User: The target is a DUF4168 domain-containing protein from Flavobacteriales.

Target sequence: MKKTIIFFFLTIPVFLFAQEPTKNQIKNAEKITNYVAEKHSLSKKDKKIFYDATLNQIVTNAAEIKKQGITDSEAKKVVYRKGYNNIKETLSKKFGNQKAVALLKSGNEARRQ

Starting binder: SVSEDELDEFLQFLIWILQEMAADNDVSDEELRRIFEELFEEFLREHGVEEDPAIREARAEARRILRPLIRRRRRRRRRRR

Predicted structure:
Amino acid sequence: MKKTIIFFFLTIPVFLFAQEPTKNQIKNAEKITNYVAEKHSLSKKDKKIFYDATLNQIVTNAAEIKKQGITDSEAKKVVYRKGYNNIKETLSKKFGNQKAVALLKSGNEARRQ
Amino acid sequence: SVSEDELDEFLQFLIWILQEMAADNDVSDEELRRIFEELFEEFLREHGVEEDPAIREARAEARRILRPLIRRRRRRRRRRR
Repeated sequence: MKKTIIFFFLTIPVFLFAQEPTKNQIKNAEKITNYVAEKHSLSKKDKKIFYDATLNQIVTNAAEIKKQGITDSEAKKVVYRKGYNNIKETLSKKFGNQKAVALLKSGNEARRQ
Repeated sequence: SVSEDELDEFLQFLIWILQEMAADNDVSDEELRRIFEELFEEFLREHGVEEDPAIREARAEARRILRPLIRRRRRRRRRRR
């Protein structure tokens, strides 16, 4: 009972994360993932893990900016700093820290293609 | 002192943030440049180091990445008009 109530309080931010990805967000996540998966020879399973983490972080960043009405660039910097740390942690749990950083480096390269 | 691996990871962190902010049409080119310099200064302060030749080269490389990013977003903005 108490844990359920506490979880409900803490899930208010989860409501923001339940928004459907836009077609453009999906397209961006697919582009990044295809590049990274090819470069690192990711299995289908690992490719899906990376895709889900990437898409989720793109959606979460945008939703946080929108919900809070953030217009200040310093406040946006804080959101994106938190976003990087979050996706790095997610990927580190699945791939280990060294590989997670290597995958994110390749994701940066993909965005510049 | 900062290891080569720590510096490389910081560069990827920095590039990731700048690419996210550059996709935001409400962030100006001036704000992007300011955020770039702020993140570098925060890195130096956090590690208690002065900018040595390796860190200077890393900053220069990051600037080389930032310039085409800004140029590409300016081109996108013009096409949307």

Advisor: All structures and binding outcomes here are computed, not measured in a lab.

User: Would I17V, Q19L and M21F in the binder be a predicted gain or loss?

Advisor: Neither, so the start remains the running best. In helix 1, V17 keeps target Y80 but loses R81. L19 trades a hydrogen bond to target N108 for nonpolar contact with N108, R111 and R112, while F21 touches the same residues as methionine.

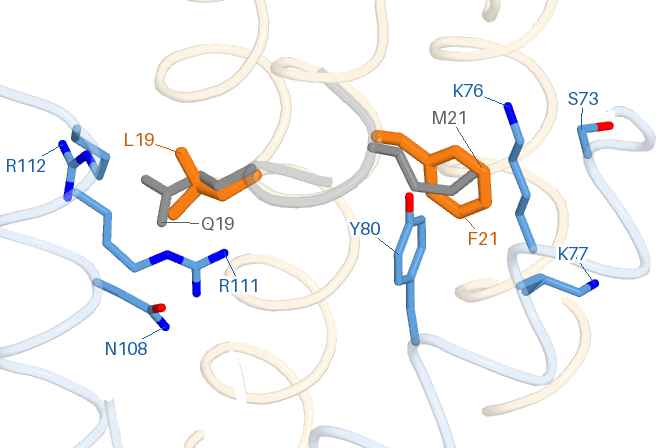
M21F and Q19L beside target K76, Y80 and N108, with old side chains gray, new ones orange and target residues blue. Here and below, any dashes link polar atoms that lie close in one sampled model; the text counts only contacts that most of the models share.

User: Would the Q12L, I35V, E38L mutant hurt the predicted grip?

Advisor: No, it should hold steady, and the start stays. L12 gives up a side-chain hydrogen bond to target N108 but reaches Y84, V101 and L104. In helix 2, V35 adds target S73, and L38 removes both a salt bridge to K77 and a repulsion from E74. These trades may cancel.

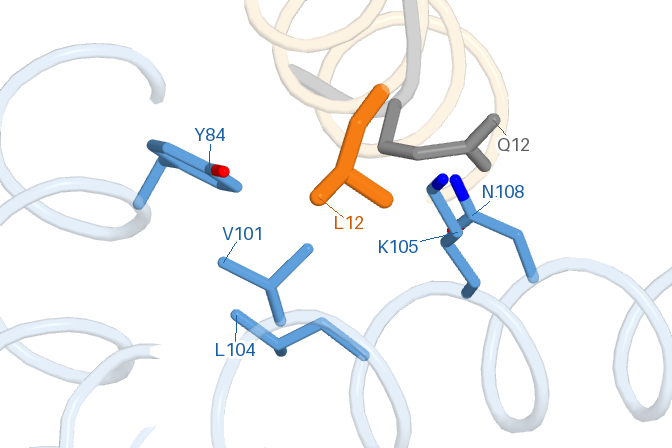
Q12L among target Y84, V101, L104, K105 and N108.

User: If we introduced F13Y and Q19Y, should we expect improvement?

Advisor: No, expect no meaningful change, so neither is kept. Y13 lies against target R81 and Y84 as phenylalanine does, its hydroxyl finding no partner. Y19 loses the hydrogen bond to target N108 and rests against R111 and R112.

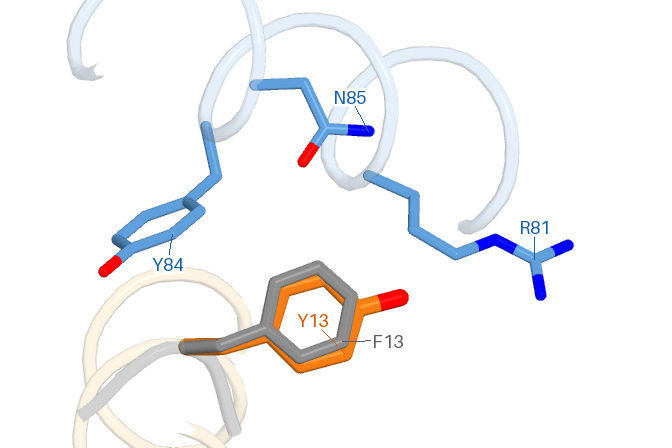
F13Y beside target R81, Y84 and N85.

User: Do E20L and E38S compromise predicted recognition?

Advisor: No, it looks unaffected, and the start stays. L20 still touches target Y80 but cannot pair with R111, while S38 replaces the salt bridge to target K77 with a hydrogen bond. Neither charge seems essential.

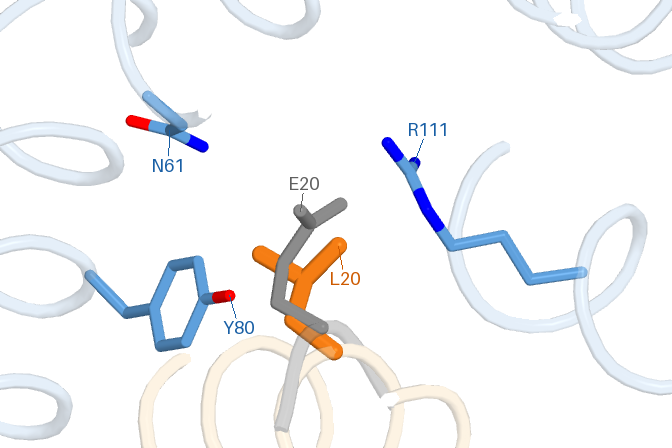
E20L near target N61, Y80 and R111.

User: Would F13L with E42P be a gain or a loss?

Advisor: A predicted loss, so both are dropped. L13 still meets target R81 and Y84, but P42 gives up salt bridges to K77 and R81. Proline also lacks a backbone NH and may disturb helix 2, though its effect is not isolated.

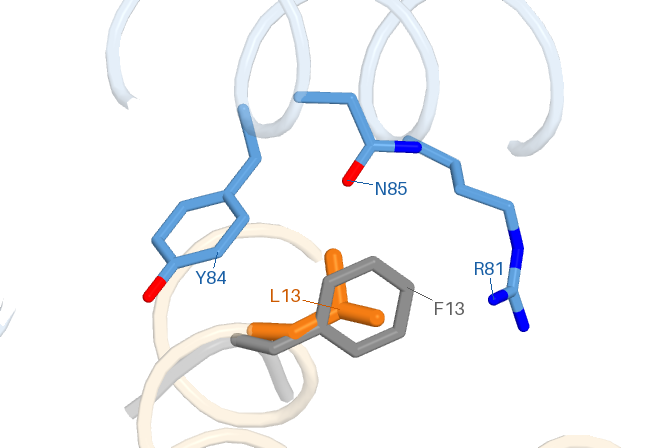
F13L beside target R81, Y84 and N85.

User: Would the W16Y, Q19N mutant weaken the modelled hold?

Advisor: No, binding should hold steady, and the start stays. In helix 1, W16 spans target Q57, Y80, G83, Y84 and R111. The smaller tyrosine keeps only G83 and Y84 but adds a hydrogen bond to N61. The shortened N19 loses its bond to target N108.

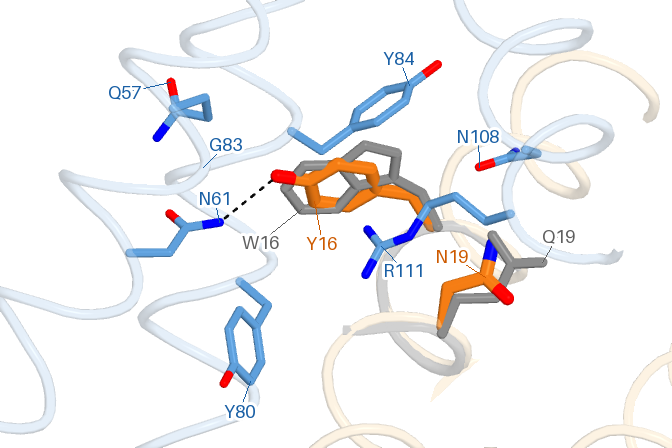
W16Y and Q19N near target N61, Y84, N108 and R111.

User: If we paired W16Y with E20N, should the binder improve?

Advisor: Yes, improvement is expected, and this becomes the running best. Y16 again bonds to target N61, and N20 keeps Y80 without the R111 salt bridge. The retained Q19 now hydrogen-bonds to target R112 and the backbone of N108. Since W16Y changes little alongside Q19N, the benefit may depend on the combination.

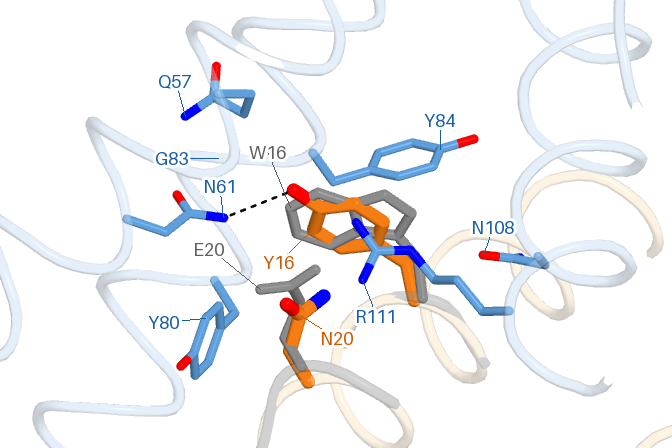
W16Y and E20N near target N61, Y80, Y84 and R111.

User: Do F13I, I17S and D24Q compromise recognition?

Advisor: Yes, predicted recognition falls sharply and the binder shifts position, so all are dropped. I13 retains target R81 and Y84, but the small, polar S17 keeps only Y80. In the loop after helix 1, Q24 loses aspartate's salt bridge to target K76. Losing nonpolar bulk and a charge pair together may loosen the fit.

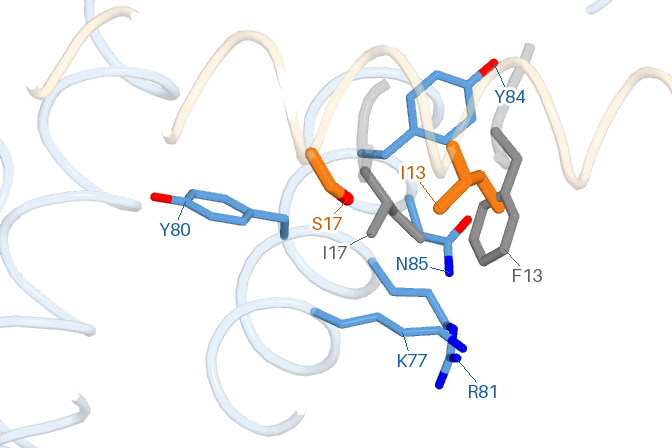
F13I and I17S near target K77, Y80, R81 and Y84.

User: Would E38K with L39K be a gain or a loss?

Advisor: A large predicted loss, and both are discarded. E38 and L39 normally meet target K77, through charge and nonpolar contact respectively. K38 breaks that salt bridge, and K39 brings positive charge close to target K77 and R81. Repulsion is a likely cause, since uncharged residues at 38 are tolerated.

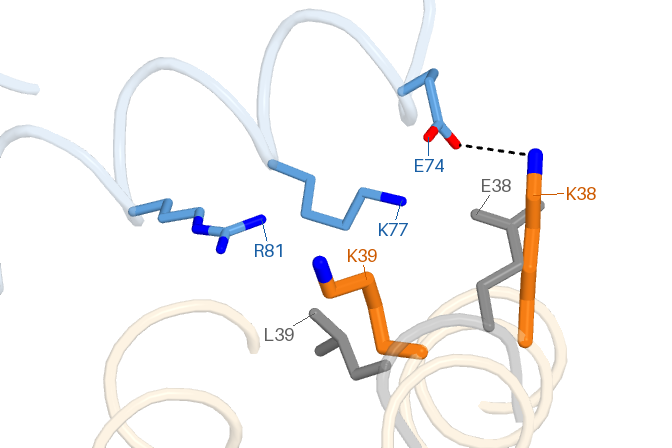
E38K and L39K facing target E74, K77 and R81.

User: Would the D8R, D24V, L39Y mutant hurt the grip?

Advisor: Yes, predicted binding weakens greatly, and the mutant is set aside. No reliable bound arrangement emerges, so its contacts are unknown. It removes the aspartates that pair with target K105 and K76, and puts a bulky ring where leucine meets K77. Any of these could matter.

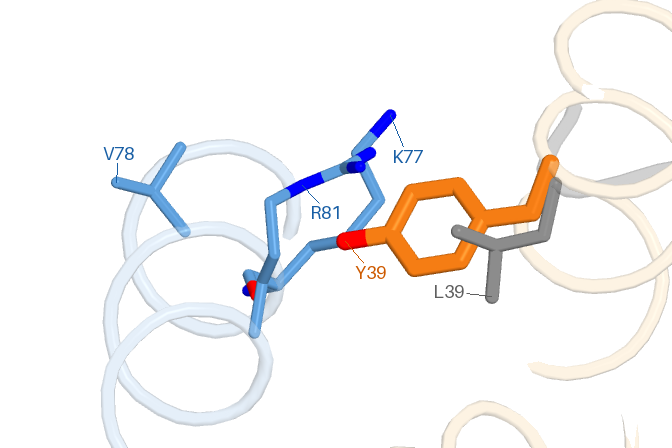
L39Y, laid onto the earlier design's pose, near target K77, V78 and R81.

User: If we introduced D24K and E31S, should we expect improvement?

Advisor: No, expect a steep decline, so neither is kept. Again the model cannot place the binder with confidence. Lysine reverses the charge that pairs with target K76, and serine shortens a helix 2 side chain touching target S73. All three mutants replacing D24 fare much worse, which suggests it matters, although it never changes alone.

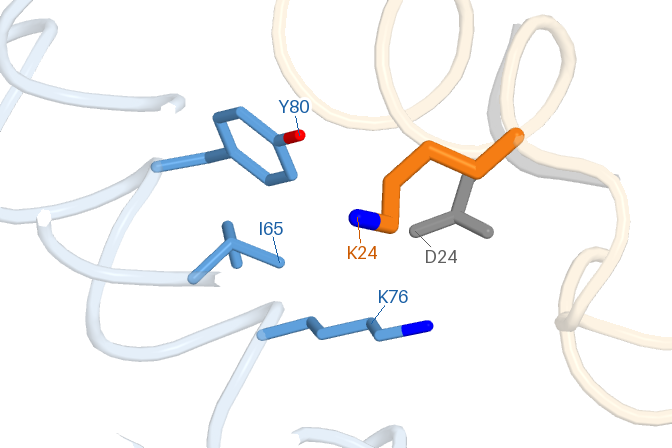
D24K, laid onto the earlier design's pose, near target I65, K76 and Y80.

User: Do D8E and I17V compromise recognition?

Advisor: No, it is predicted to be unaffected, and the running best stands. Early in helix 1, the longer E8 preserves the salt bridge to target K105 and also lies against that lysine. V17 loses target R81 but remains nonpolar against Y80.

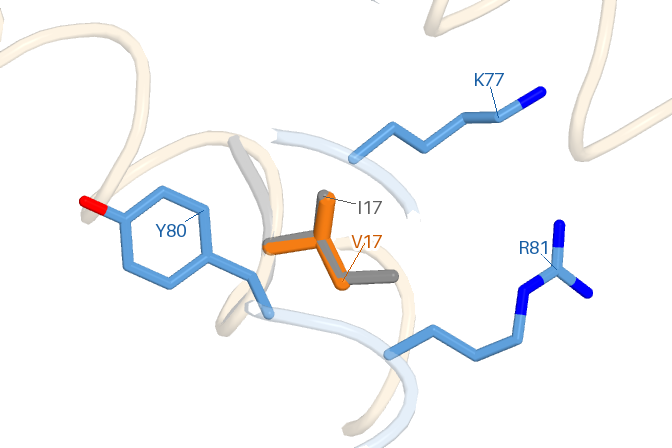
I17V beside target K77, Y80 and R81.

User: Would D8E, F13M and P68E be a gain or a loss?

Advisor: A predicted gain, making this the running best. E8 keeps the bridge to target K105, and the flexible M13 touches Y84 but not R81. E68 has no steady target contact, though replacing proline may regularize helix 3, whose R72 now bonds to the backbone of target R112. Binder Q12 and I17 also gain target Y84 and K77, respectively. No single substitution can take the credit.

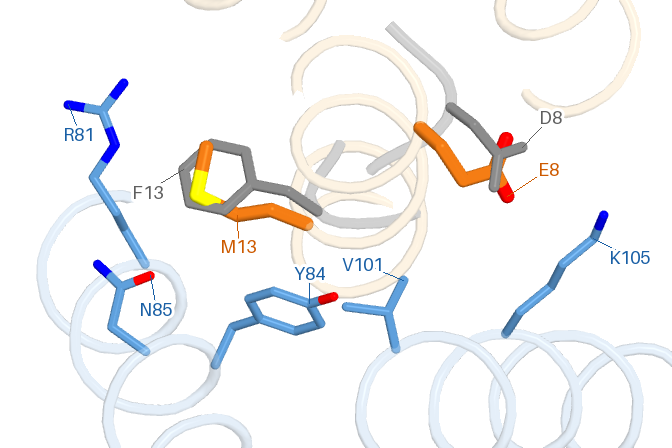
F13M and D8E near target R81, Y84 and K105.

User: Would the M21L, D26G mutant loosen the modelled grip?

Advisor: No, it should hold steady, and the running best stays. L21 exchanges target S73 and K77 for K76 while keeping Y80. Loop position 26 only grazes target K76 with either residue, so it probably has little to lose.

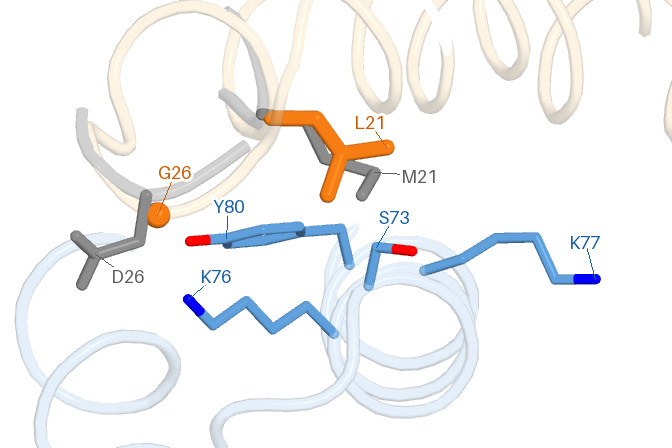
M21L and D26G near target S73, K76, K77 and Y80.

User: If we introduced Q12M and Y16H, should the binder improve?

Advisor: No, expect a decline, so both are dropped. M12 adds target V101 and L104 but loses a side-chain hydrogen bond to N108. H16 bonds to target Q57 and N108 instead of N61. Leucine makes a similar trade at 12 in a tolerated mutant, which tentatively points to the loss of tyrosine.

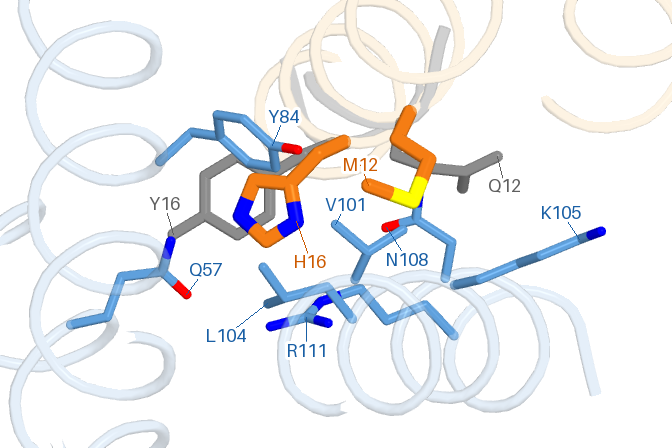
Q12M and Y16H near target Q57, Y84, V101 and N108.

User: Do Q19R, N20E and M21G compromise recognition?

Advisor: Yes, predicted recognition suffers, and none is kept. R19 bonds to the target backbone at N108 and A110 but puts like charge beside R112. E20 gains a salt bridge to target R112 and a hydrogen bond to N61. G21 loses target S73 and K77, scarcely reaches Y80 and may destabilize helix 1. The new bonds apparently do not compensate.

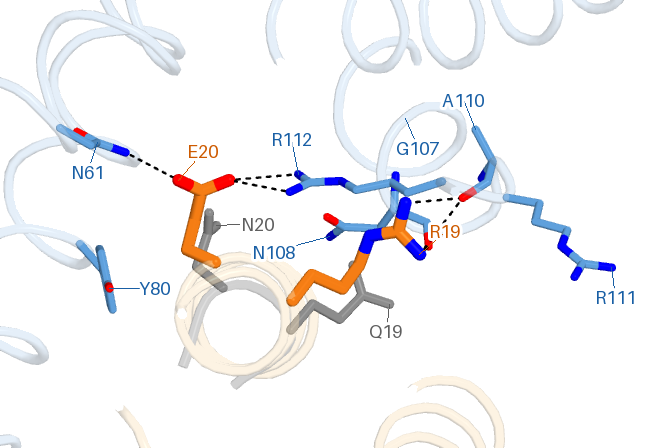
Q19R and N20E near target N61, Y80, N108 and R112.

User: Would I17V, E31D and R72L be a gain or a loss?

Advisor: Neither is predicted, and the running best stands. V17 keeps target K77, Y80 and R81 this time. D31 loses its hydrogen bond to target S73, and L72 loses the one to R112's backbone, so both bonds seem dispensable.

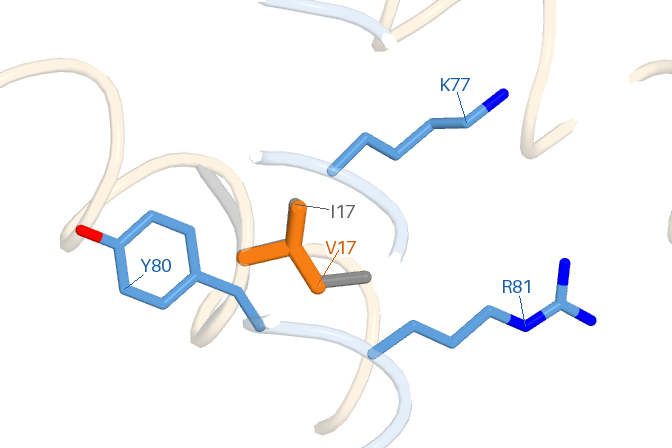
I17V against target K77, Y80 and R81.

User: Would the M13E, Q19E, D26F mutant hurt the grip?

Advisor: Yes, it is expected to weaken binding, and it is dropped. E13 gains a salt bridge to target R81, and F26 settles against target A62, I65, K66 and K76. However, E19 loses its hydrogen bonds to target N108 and R112, and binder Y16 loses its bond to N61. Those losses may outweigh the additions.

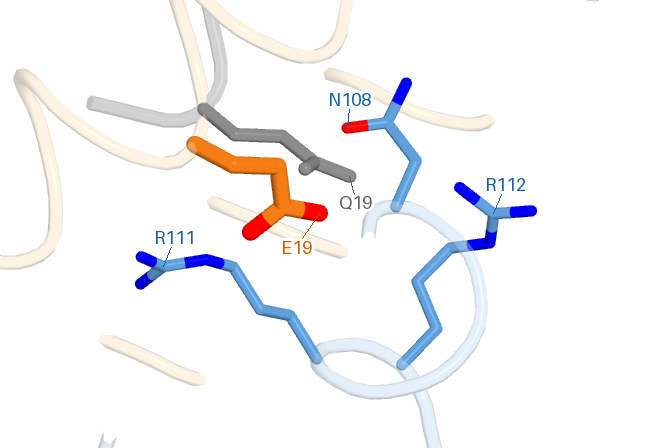
Q19E beside target N108, R111 and R112.

User: Which design comes out best overall?

Advisor: The one carrying D8E, F13M, W16Y, E20N and P68E, which has a confidently modelled interface and is predicted to bind better than the start.

Final binder: SVSEDELEEFLQMLIYILQNMAADNDVSDEELRRIFEELFEEFLREHGVEEDPAIREARAEARRILRELIRRRRRRRRRRR

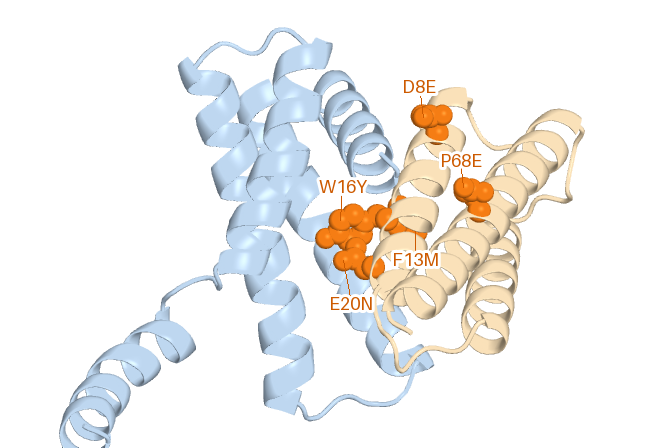
The final complex, with the target pale blue, the binder pale orange and side chains that differ from the start as orange spheres.

User: What does this target want from a binder?

Advisor: The predictions favor a helix 1 that covers target Y80 and Y84, with methionine at 13, tyrosine at 16, isoleucine or valine at 17 and a sizeable nonpolar residue at 21. Tyrosine at 16 reaches target N61 and does best alongside N20. Glutamines at 12 and 19 supply hydrogen bonds around target N108 and R112, although some uncharged replacements are tolerated in the starting design.

Around this core, they favor acidic residues facing the target's positive charges: 8 for K105, 9 for K88, 42 for K77 and R81, and especially 24 for K76. Leucine at 39 suits the stretch beside target K77.

They disfavor replacing D24, lysines at 38 and 39, a charge at 19, proline at 42, and shrinking 17 to serine or 21 to glycine. Each warning comes from combined substitutions, so the blame on any single one remains an inference.